# Minibinder replacements against a Nocardia single-stranded DNA-binding protein

The target is a single-stranded DNA-binding protein from Nocardia.

Target sequence: MQTSQVKGFIIGEVNLGFTPKGLAYCHFPVAFSQSVKNKNTDEWEKTKNVVLNATAWGDLAEFIGEKFEKFTEIELSGIVYEDTYTGNDGEERKSLKIDVRTVSGPLPKRGGGSSNGGWDV

Starting binder: SLAEEAVELYKKSEPEDRNRNARLLFNVAYAIAREDGGEGYENFPYPKGENPYDVTALDVYEQLSEAVKKFGFKSEEAREALEEIVEALKELQ

The predicted pose of the binder on its target:
Amino acid sequence: MQTSQVKGFIIGEVNLGFTPKGLAYCHFPVAFSQSVKNKNTDEWEKTKNVVLNATAWGDLAEFIGEKFEKFTEIELSGIVYEDTYTGNDGEERKSLKIDVRTVSGPLPKRGGGSSNGGWDV
Amino acid sequence: SLAEEAVELYKKSEPEDRNRNARLLFNVAYAIAREDGGEGYENFPYPKGENPYDVTALDVYEQLSEAVKKFGFKSEEAREALEEIVEALKELQ
Repeated sequence: MQTSQVKGFIIGEVNLGFTPKGLAYCHFPVAFSQSVKNKNTDEWEKTKNVVLNATAWGDLAEFIGEKFEKFTEIELSGIVYEDTYTGNDGEERKSLKIDVRTVSGPLPKRGGGSSNGGWDV
Repeated sequence: SLAEEAVELYKKSEPEDRNRNARLLFNVAYAIAREDGGEGYENFPYPKGENPYDVTALDVYEQLSEAVKKFGFKSEEAREALEEIVEALKELQ
């Protein structure tokens, strides 16, 4: 099973929740664009625009919910897969999802809370 | 709306954050176009600059401005949202 590393923007609410048995989870949309430059031609070749619906579980979900909010950058890795659901109009729709395995990179300048910690440049 | 929120964040950007927040606007614009579908989604531009991490607010403005002029959108709401994003990018050049 292949994992993918993604650096992107959280473009929606970070929805932290708990199962009836107390297992944490969170959901949030991440958007990114990816391009690869051909060194021989100096032209851009592999380009993508992507929105991934991210899910994380357990302590990782709680960490994400505490430290990240809408419109912040996030670096993460996980297992990307395609899912299908039926929209309200009866049409099937596809979404790209990522089951988050790791969060990496620098912490955001400010979390979603009212933190006054010493997080400065 | 998502567009209004992201535009407000961009308009309040300090100069050192402006390129990053413009890249945020690019991704928000893509998300709106994707939900709307049609030519706007199928022909949505890709950010280009010296590399993906150095795409500037000017690069974003130029690419989105051209694309919005050319796109067909299924809803007027999506067109208006994308135009609001482009106008914000224009104003803070």

All structures and binding effects described here are computational predictions, not measurements.

## E50M

With E50M, predicted binding is probably reduced. Glutamate and methionine at this binder loop position both only graze target Trp44. Elsewhere, binder Tyr30 and Pro45 lose hydrogen bonds to target Asn49, a shift the local contacts do not explain. The starting design remains the current lead.

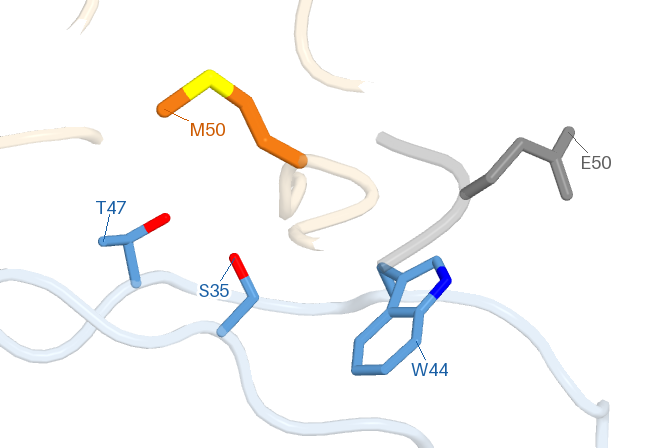
E50M near target Ser35, Trp44 and Thr47, with the old binder overlaid on the new pose, the old side chain gray, the new one orange and target residues blue. Dashes in these pictures mark polar contacts in a single prediction; a bond that most other predictions lack is treated as absent in the text.

## V28I + N51T

V28I + N51T is predicted to be very harmful. In the current lead, binder Val28 on helix 2 lies at the edge of target Ile11 and Phe71, and loop residue Asn51 rests against target Trp44. The mutant yields no reliable pose, so neither replacement can be singled out.

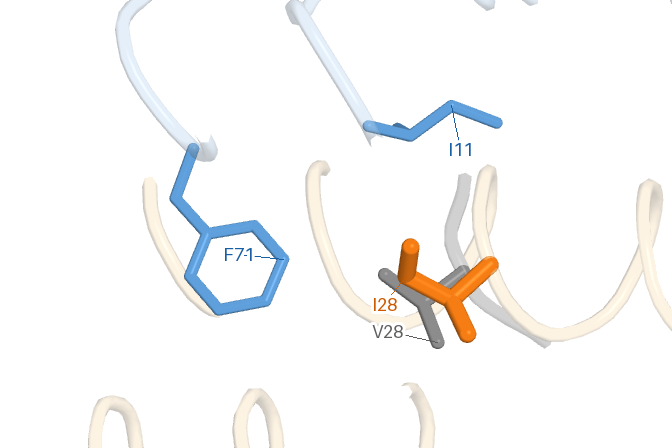
V28I beside target Ile11 and Phe71.

## N27F

N27F improves predicted binding. Binder Asn27, on helix 2, contacts target Ala31 and hydrogen-bonds to the Phe32 backbone. Phenylalanine gives up that bond but spreads across target Phe9, Ala31, Phe32 and Ser33. Covering this largely nonpolar strand surface with a ring appears to be worth more than the polar contact. The mutant becomes the current lead.

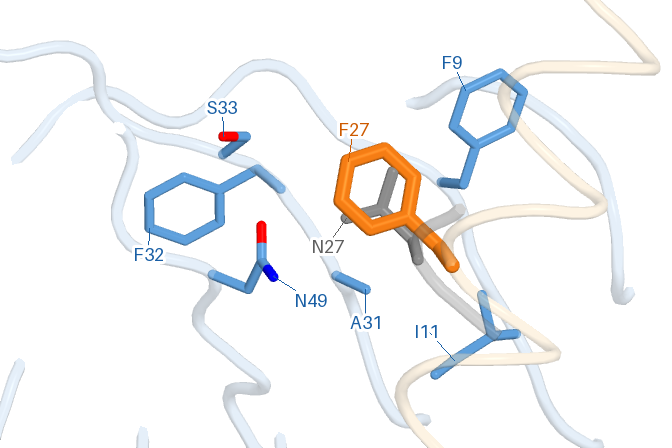
N27F among target Phe9, Ile11, Ala31, Phe32, Ser33 and Asn49.

## L24F + Y46H

Predicted binding is reduced by L24F + Y46H. On binder helix 2, Phe24 keeps leucine's contacts with target Phe9 and Phe71 and adds Thr72, but binder Arg20 leaves Phe9. In the loop, His46 still touches target Thr47, yet lacks tyrosine's backbone hydrogen bond to it and the contact with Ser33. Either change could be responsible.

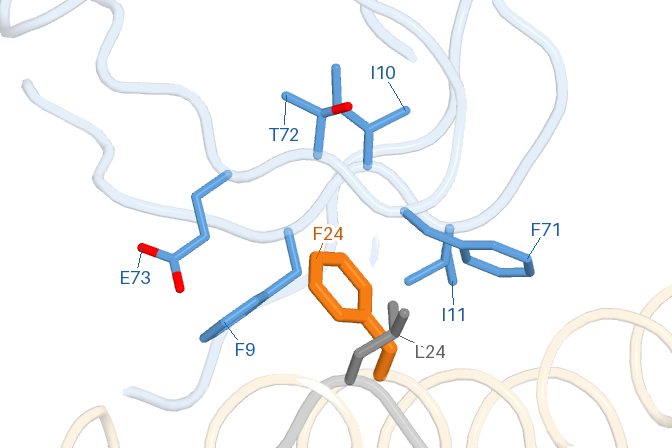
L24F with target Phe9, Ile11, Phe71 and Glu73.

## F26L

F26L is predicted to be harmful. Binder Phe26 extends from helix 2 to target Asn49, whereas leucine makes no lasting target contact. The shorter side chain probably cannot bridge the gap.

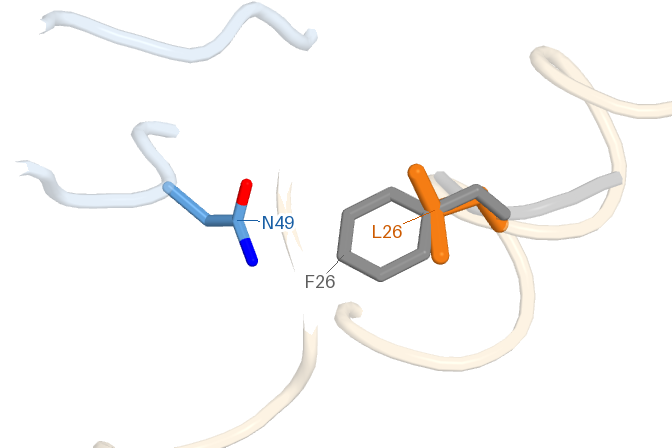
F26L opposite target Asn49.

## E5D + P45E

Predicted binding is improved with E5D + P45E. On binder helix 1, Asp5 preserves glutamate's salt bridge to target Lys70 and its contact with Phe71, and now also nestles against Lys70, though it stays near the like-charged Glu13. In the loop, Pro45 only brushes target Thr47, while Glu45 lies against Lys46, whose charge complements it.

Binder Glu42 also gains a backbone hydrogen bond to target Lys46, and binder Lys48 meets target Trp44 and Glu45. A better-seated loop is plausible, but the two effects are not separated. Both replacements join Phe27 in the current lead.

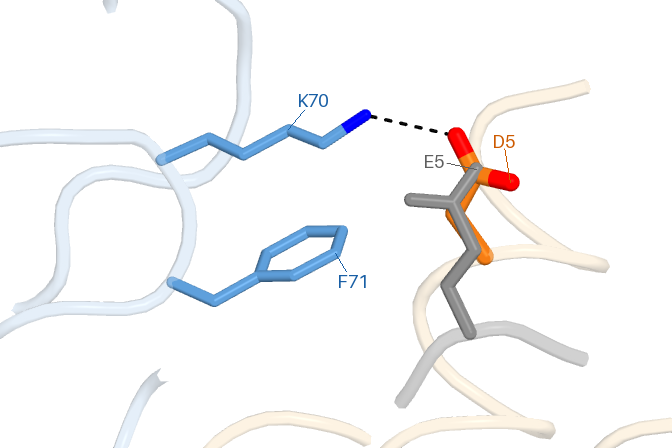
E5D beside target Lys70 and Phe71.

## F26L + R34M

F26L + R34M sharply reduces predicted binding. Binder Leu26 scarcely reaches target Asn49. Further along helix 2, Arg34 hydrogen-bonds to the backbone of target Lys94, whereas methionine has no side-chain donor and only skims target Val51 and Arg93. Since F26L alone is predicted to harm the earlier lead, the loss cannot be assigned wholly to R34M.

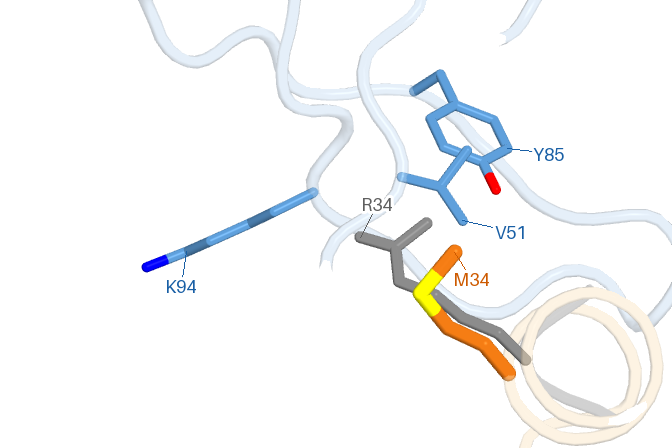
R34M near target Val51, Tyr85 and Lys94.

## Y46P

Y46P is predicted to be harmful. Binder Tyr46 contacts target Ser33 and forms a backbone hydrogen bond with Thr47. Proline touches target Ser33, Thr47, Lys48 and Asn49, but that bond disappears, as do the links from binder Glu42 and Glu45 to target Lys46. Proline's rigid ring and missing amide hydrogen probably disrupt the loop's backbone pairing.

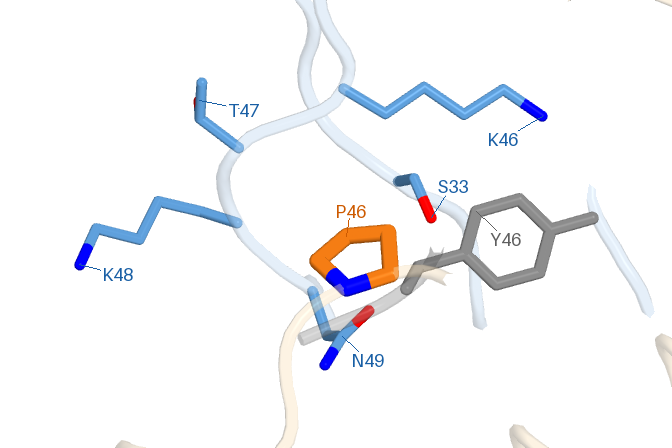
Y46P alongside target Ser33 and the stretch from Lys46 to Asn49.

## D17E

D17E leaves predicted binding essentially unchanged. Neither side chain at this helix 2 position engages the target steadily, and the charge is conserved. The current lead keeps Asp17.

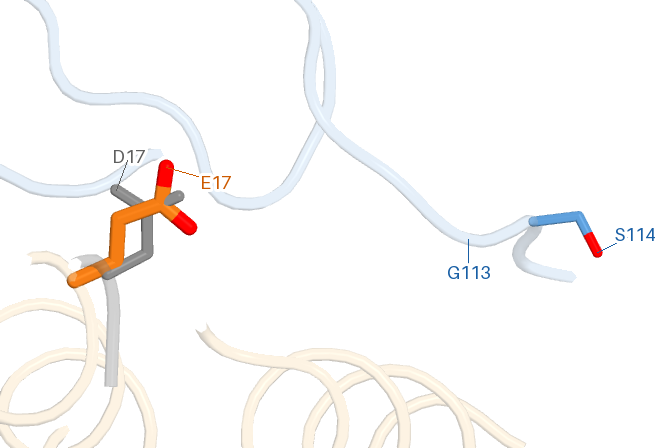
D17E with target Gly113 and Ser114.

## V28A + E35D

For V28A + E35D, predicted binding is reduced. In the current lead, binder Val28 contacts target Ile11 and binder Glu35 reaches target Asn88. Both replacements shorten a helix 2 side chain and both lose their contact, so either or both may matter.

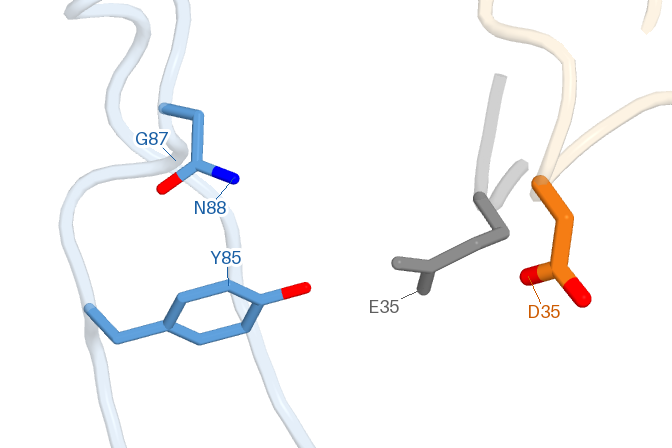
E35D near target Tyr85, Gly87 and Asn88.

## Y30N + E50Y

Y30N + E50Y is predicted to be strongly harmful. Binder Tyr30 on helix 2 covers target Asn49 and Val51; asparagine hydrogen-bonds to Asn49 but leaves Val51. In the current lead, binder Glu50 forms a salt bridge with target Lys37 and leans on Trp44, whereas uncharged tyrosine loses the bridge and hardly meets Trp44. The pose also shifts, further blurring each replacement's share.

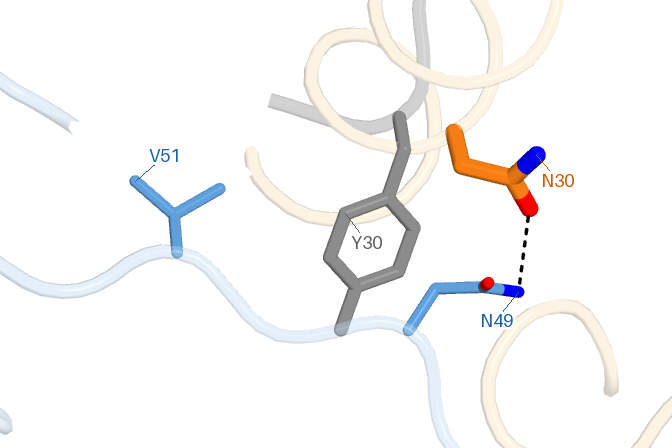
Y30N facing target Asn49 and Val51.

## L9F + F27M

L9F + F27M reduces predicted binding. On binder helix 1, Phe9 retains leucine's contact with target Phe71 but not with Gly112. Binder Met27 keeps target Ala31 and Phe32 while losing target Phe9 and Ser33. A flexible chain may cover this patch less well than a ring, although the effect is not isolated.

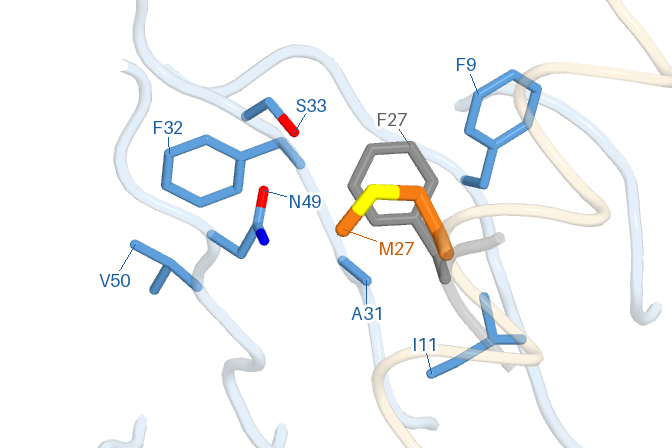
F27M among target Phe9, Ala31, Phe32, Ser33 and nearby residues.

## Y30S + Y53I

Predicted binding is reduced with Y30S + Y53I. Binder Ser30 hydrogen-bonds to target Asn49 but lacks tyrosine's packing against Asn49 and Val51. In the loop, Ile53 loses the contact that Tyr53 makes with target Lys7. As with Asn30, the new hydrogen bond does not seem to offset the mutant's losses.

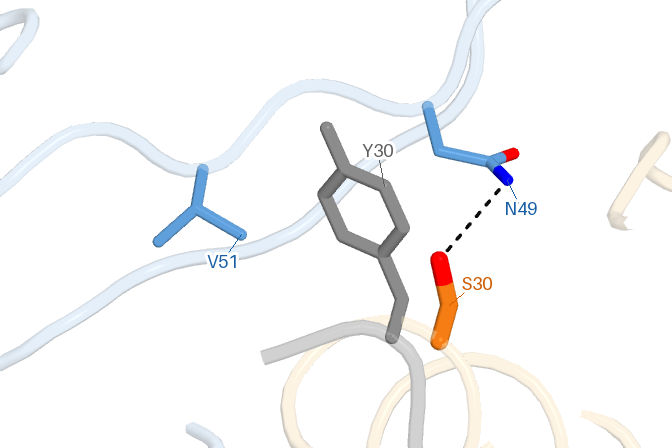
Y30S facing target Asn49 and Val51.

## F27I + N43H

F27I + N43H is predicted to be harmful. Binder Ile27 contacts target Ala31, Phe32 and Asn49 but, like methionine, misses Phe9 and Ser33. Binder loop residue 43 stays at the fringe of target Lys46 as either asparagine or histidine. The lost ring is therefore the likelier cause, though it is not tested alone.

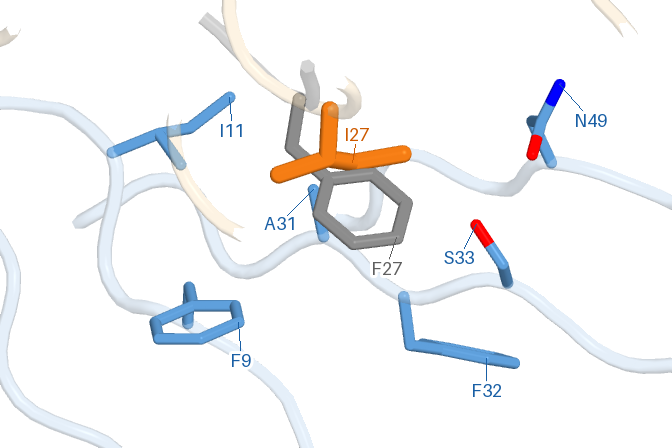
F27I among target Phe9, Ala31, Phe32, Ser33 and Asn49.

## R23F

With R23F, predicted binding is greatly reduced. Arginine and phenylalanine at this helix 2 position both lie against target Phe9, so the local contact does not explain the drop. Binder Val28, Glu42 and Tyr53 lose their links to target Ile11, Lys46 and Lys7, respectively, suggesting that the ring unsettles the wider fit.

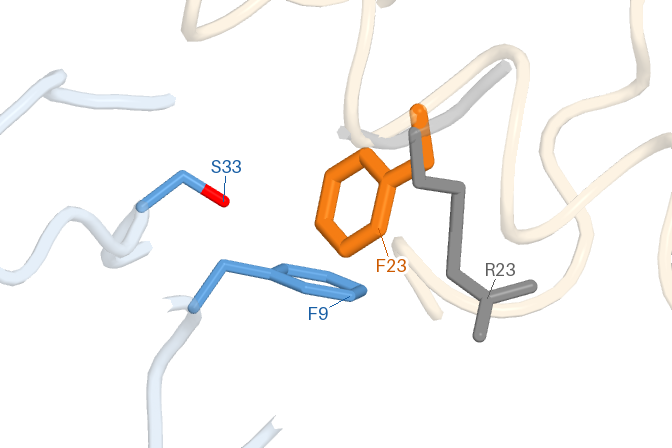
R23F beside target Phe9 and Ser33.

## L24Y

L24Y is predicted to be very harmful. Binder Tyr24 keeps leucine's contacts with target Phe9 and Phe71, adds Thr72, and hydrogen-bonds to the backbones of Thr72 and Glu73. However, binder Arg20 loses its contact with target Phe9, its hydrogen bond to the Phe71 backbone and its salt bridge with Glu73. The larger side chain probably displaces Arg20, as phenylalanine may partly do, at a cost the new bonds do not repay.

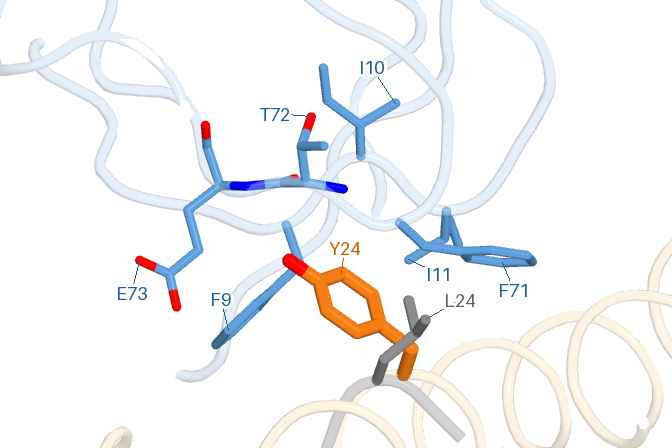
L24Y with target Phe9, Phe71, Thr72 and Glu73.

## D36H + E50W

D36H + E50W markedly reduces predicted binding. On binder helix 2, Asp36 is barely in reach of target Asp89, while histidine contacts Asn88. Binder Trp50 forfeits glutamate's salt bridge to target Lys37 and only grazes Trp44. Like methionine and tyrosine, it gains no real hydrophobic contact there, though D36H may share in the loss.

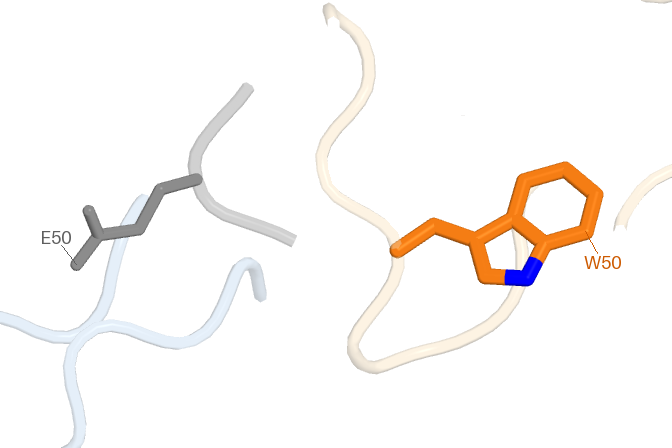
E50W, with the old binder overlaid on the new pose and no target residue close enough to draw.

## R20G + L24A

Predicted binding is greatly reduced by R20G + L24A. Binder Gly20 loses arginine's bonds to target Phe71 and Glu73 and scarcely meets Phe9. Binder Ala24 retains target Phe71 but no longer reaches Phe9. Together the replacements strip packing and polar anchoring from one patch, and glycine may also loosen helix 2.

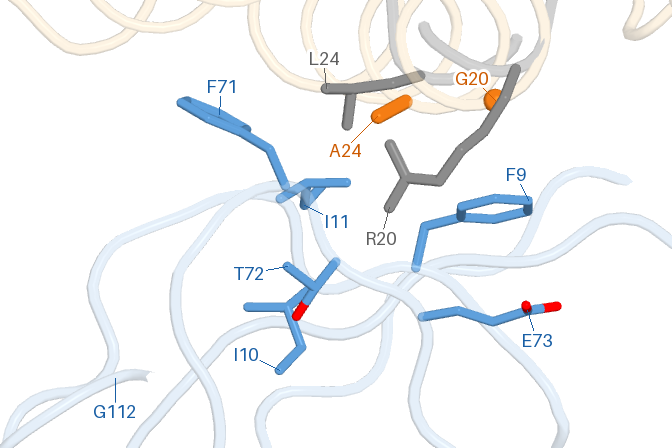
R20G + L24A with target Phe9, Phe71, Glu73 and nearby residues.

## Final design: E5D + N27F + P45E

The best design carries E5D + N27F + P45E. Its predicted binding is much improved over the start, and its interface is modelled with confidence.

Final binder: SLAEDAVELYKKSEPEDRNRNARLLFFVAYAIAREDGGEGYENFEYPKGENPYDVTALDVYEQLSEAVKKFGFKSEEAREALEEIVEALKELQ

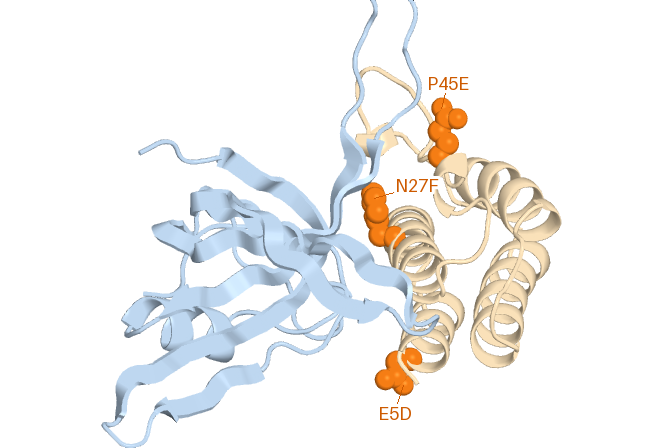
The whole final complex, with the target pale blue, the binder pale orange and side chains that differ from the start as orange spheres.

## What the predictions favor

The predictions favor nonpolar coverage of target Phe9, Ile11, Ala31 and Phe71. Binder Leu2, Ala6 and Leu9 gather around Phe71, Val28 meets Ile11, and Leu24 spans Phe9 and Phe71. An aromatic ring at binder position 27 is the one gain traced to a single replacement. Phe26 supplies the reach to target Asn49, and Tyr30 covers Asn49 and Val51, though its role is tested only in pairs.

Around this core, the favored design uses arginines at binder positions 20, 23 and 34, against target Glu73, Phe9 and the Lys94 backbone, respectively. Acidic residues at binder positions 5, 45 and 50 face target Lys70, Lys46 and Lys37, and the binder loop pairs through its backbone with target Lys46, Thr47 and Asn49.

The predictions argue against aromatic residues at binder positions 23 and 24, leucine at 26 and proline at 46. More tentatively, they disfavor non-aromatic residues at 27 and 30, bulky uncharged ones at 50, and shortening side chains that already reach the target. Added contacts appear to be of little use when they displace an existing anchor.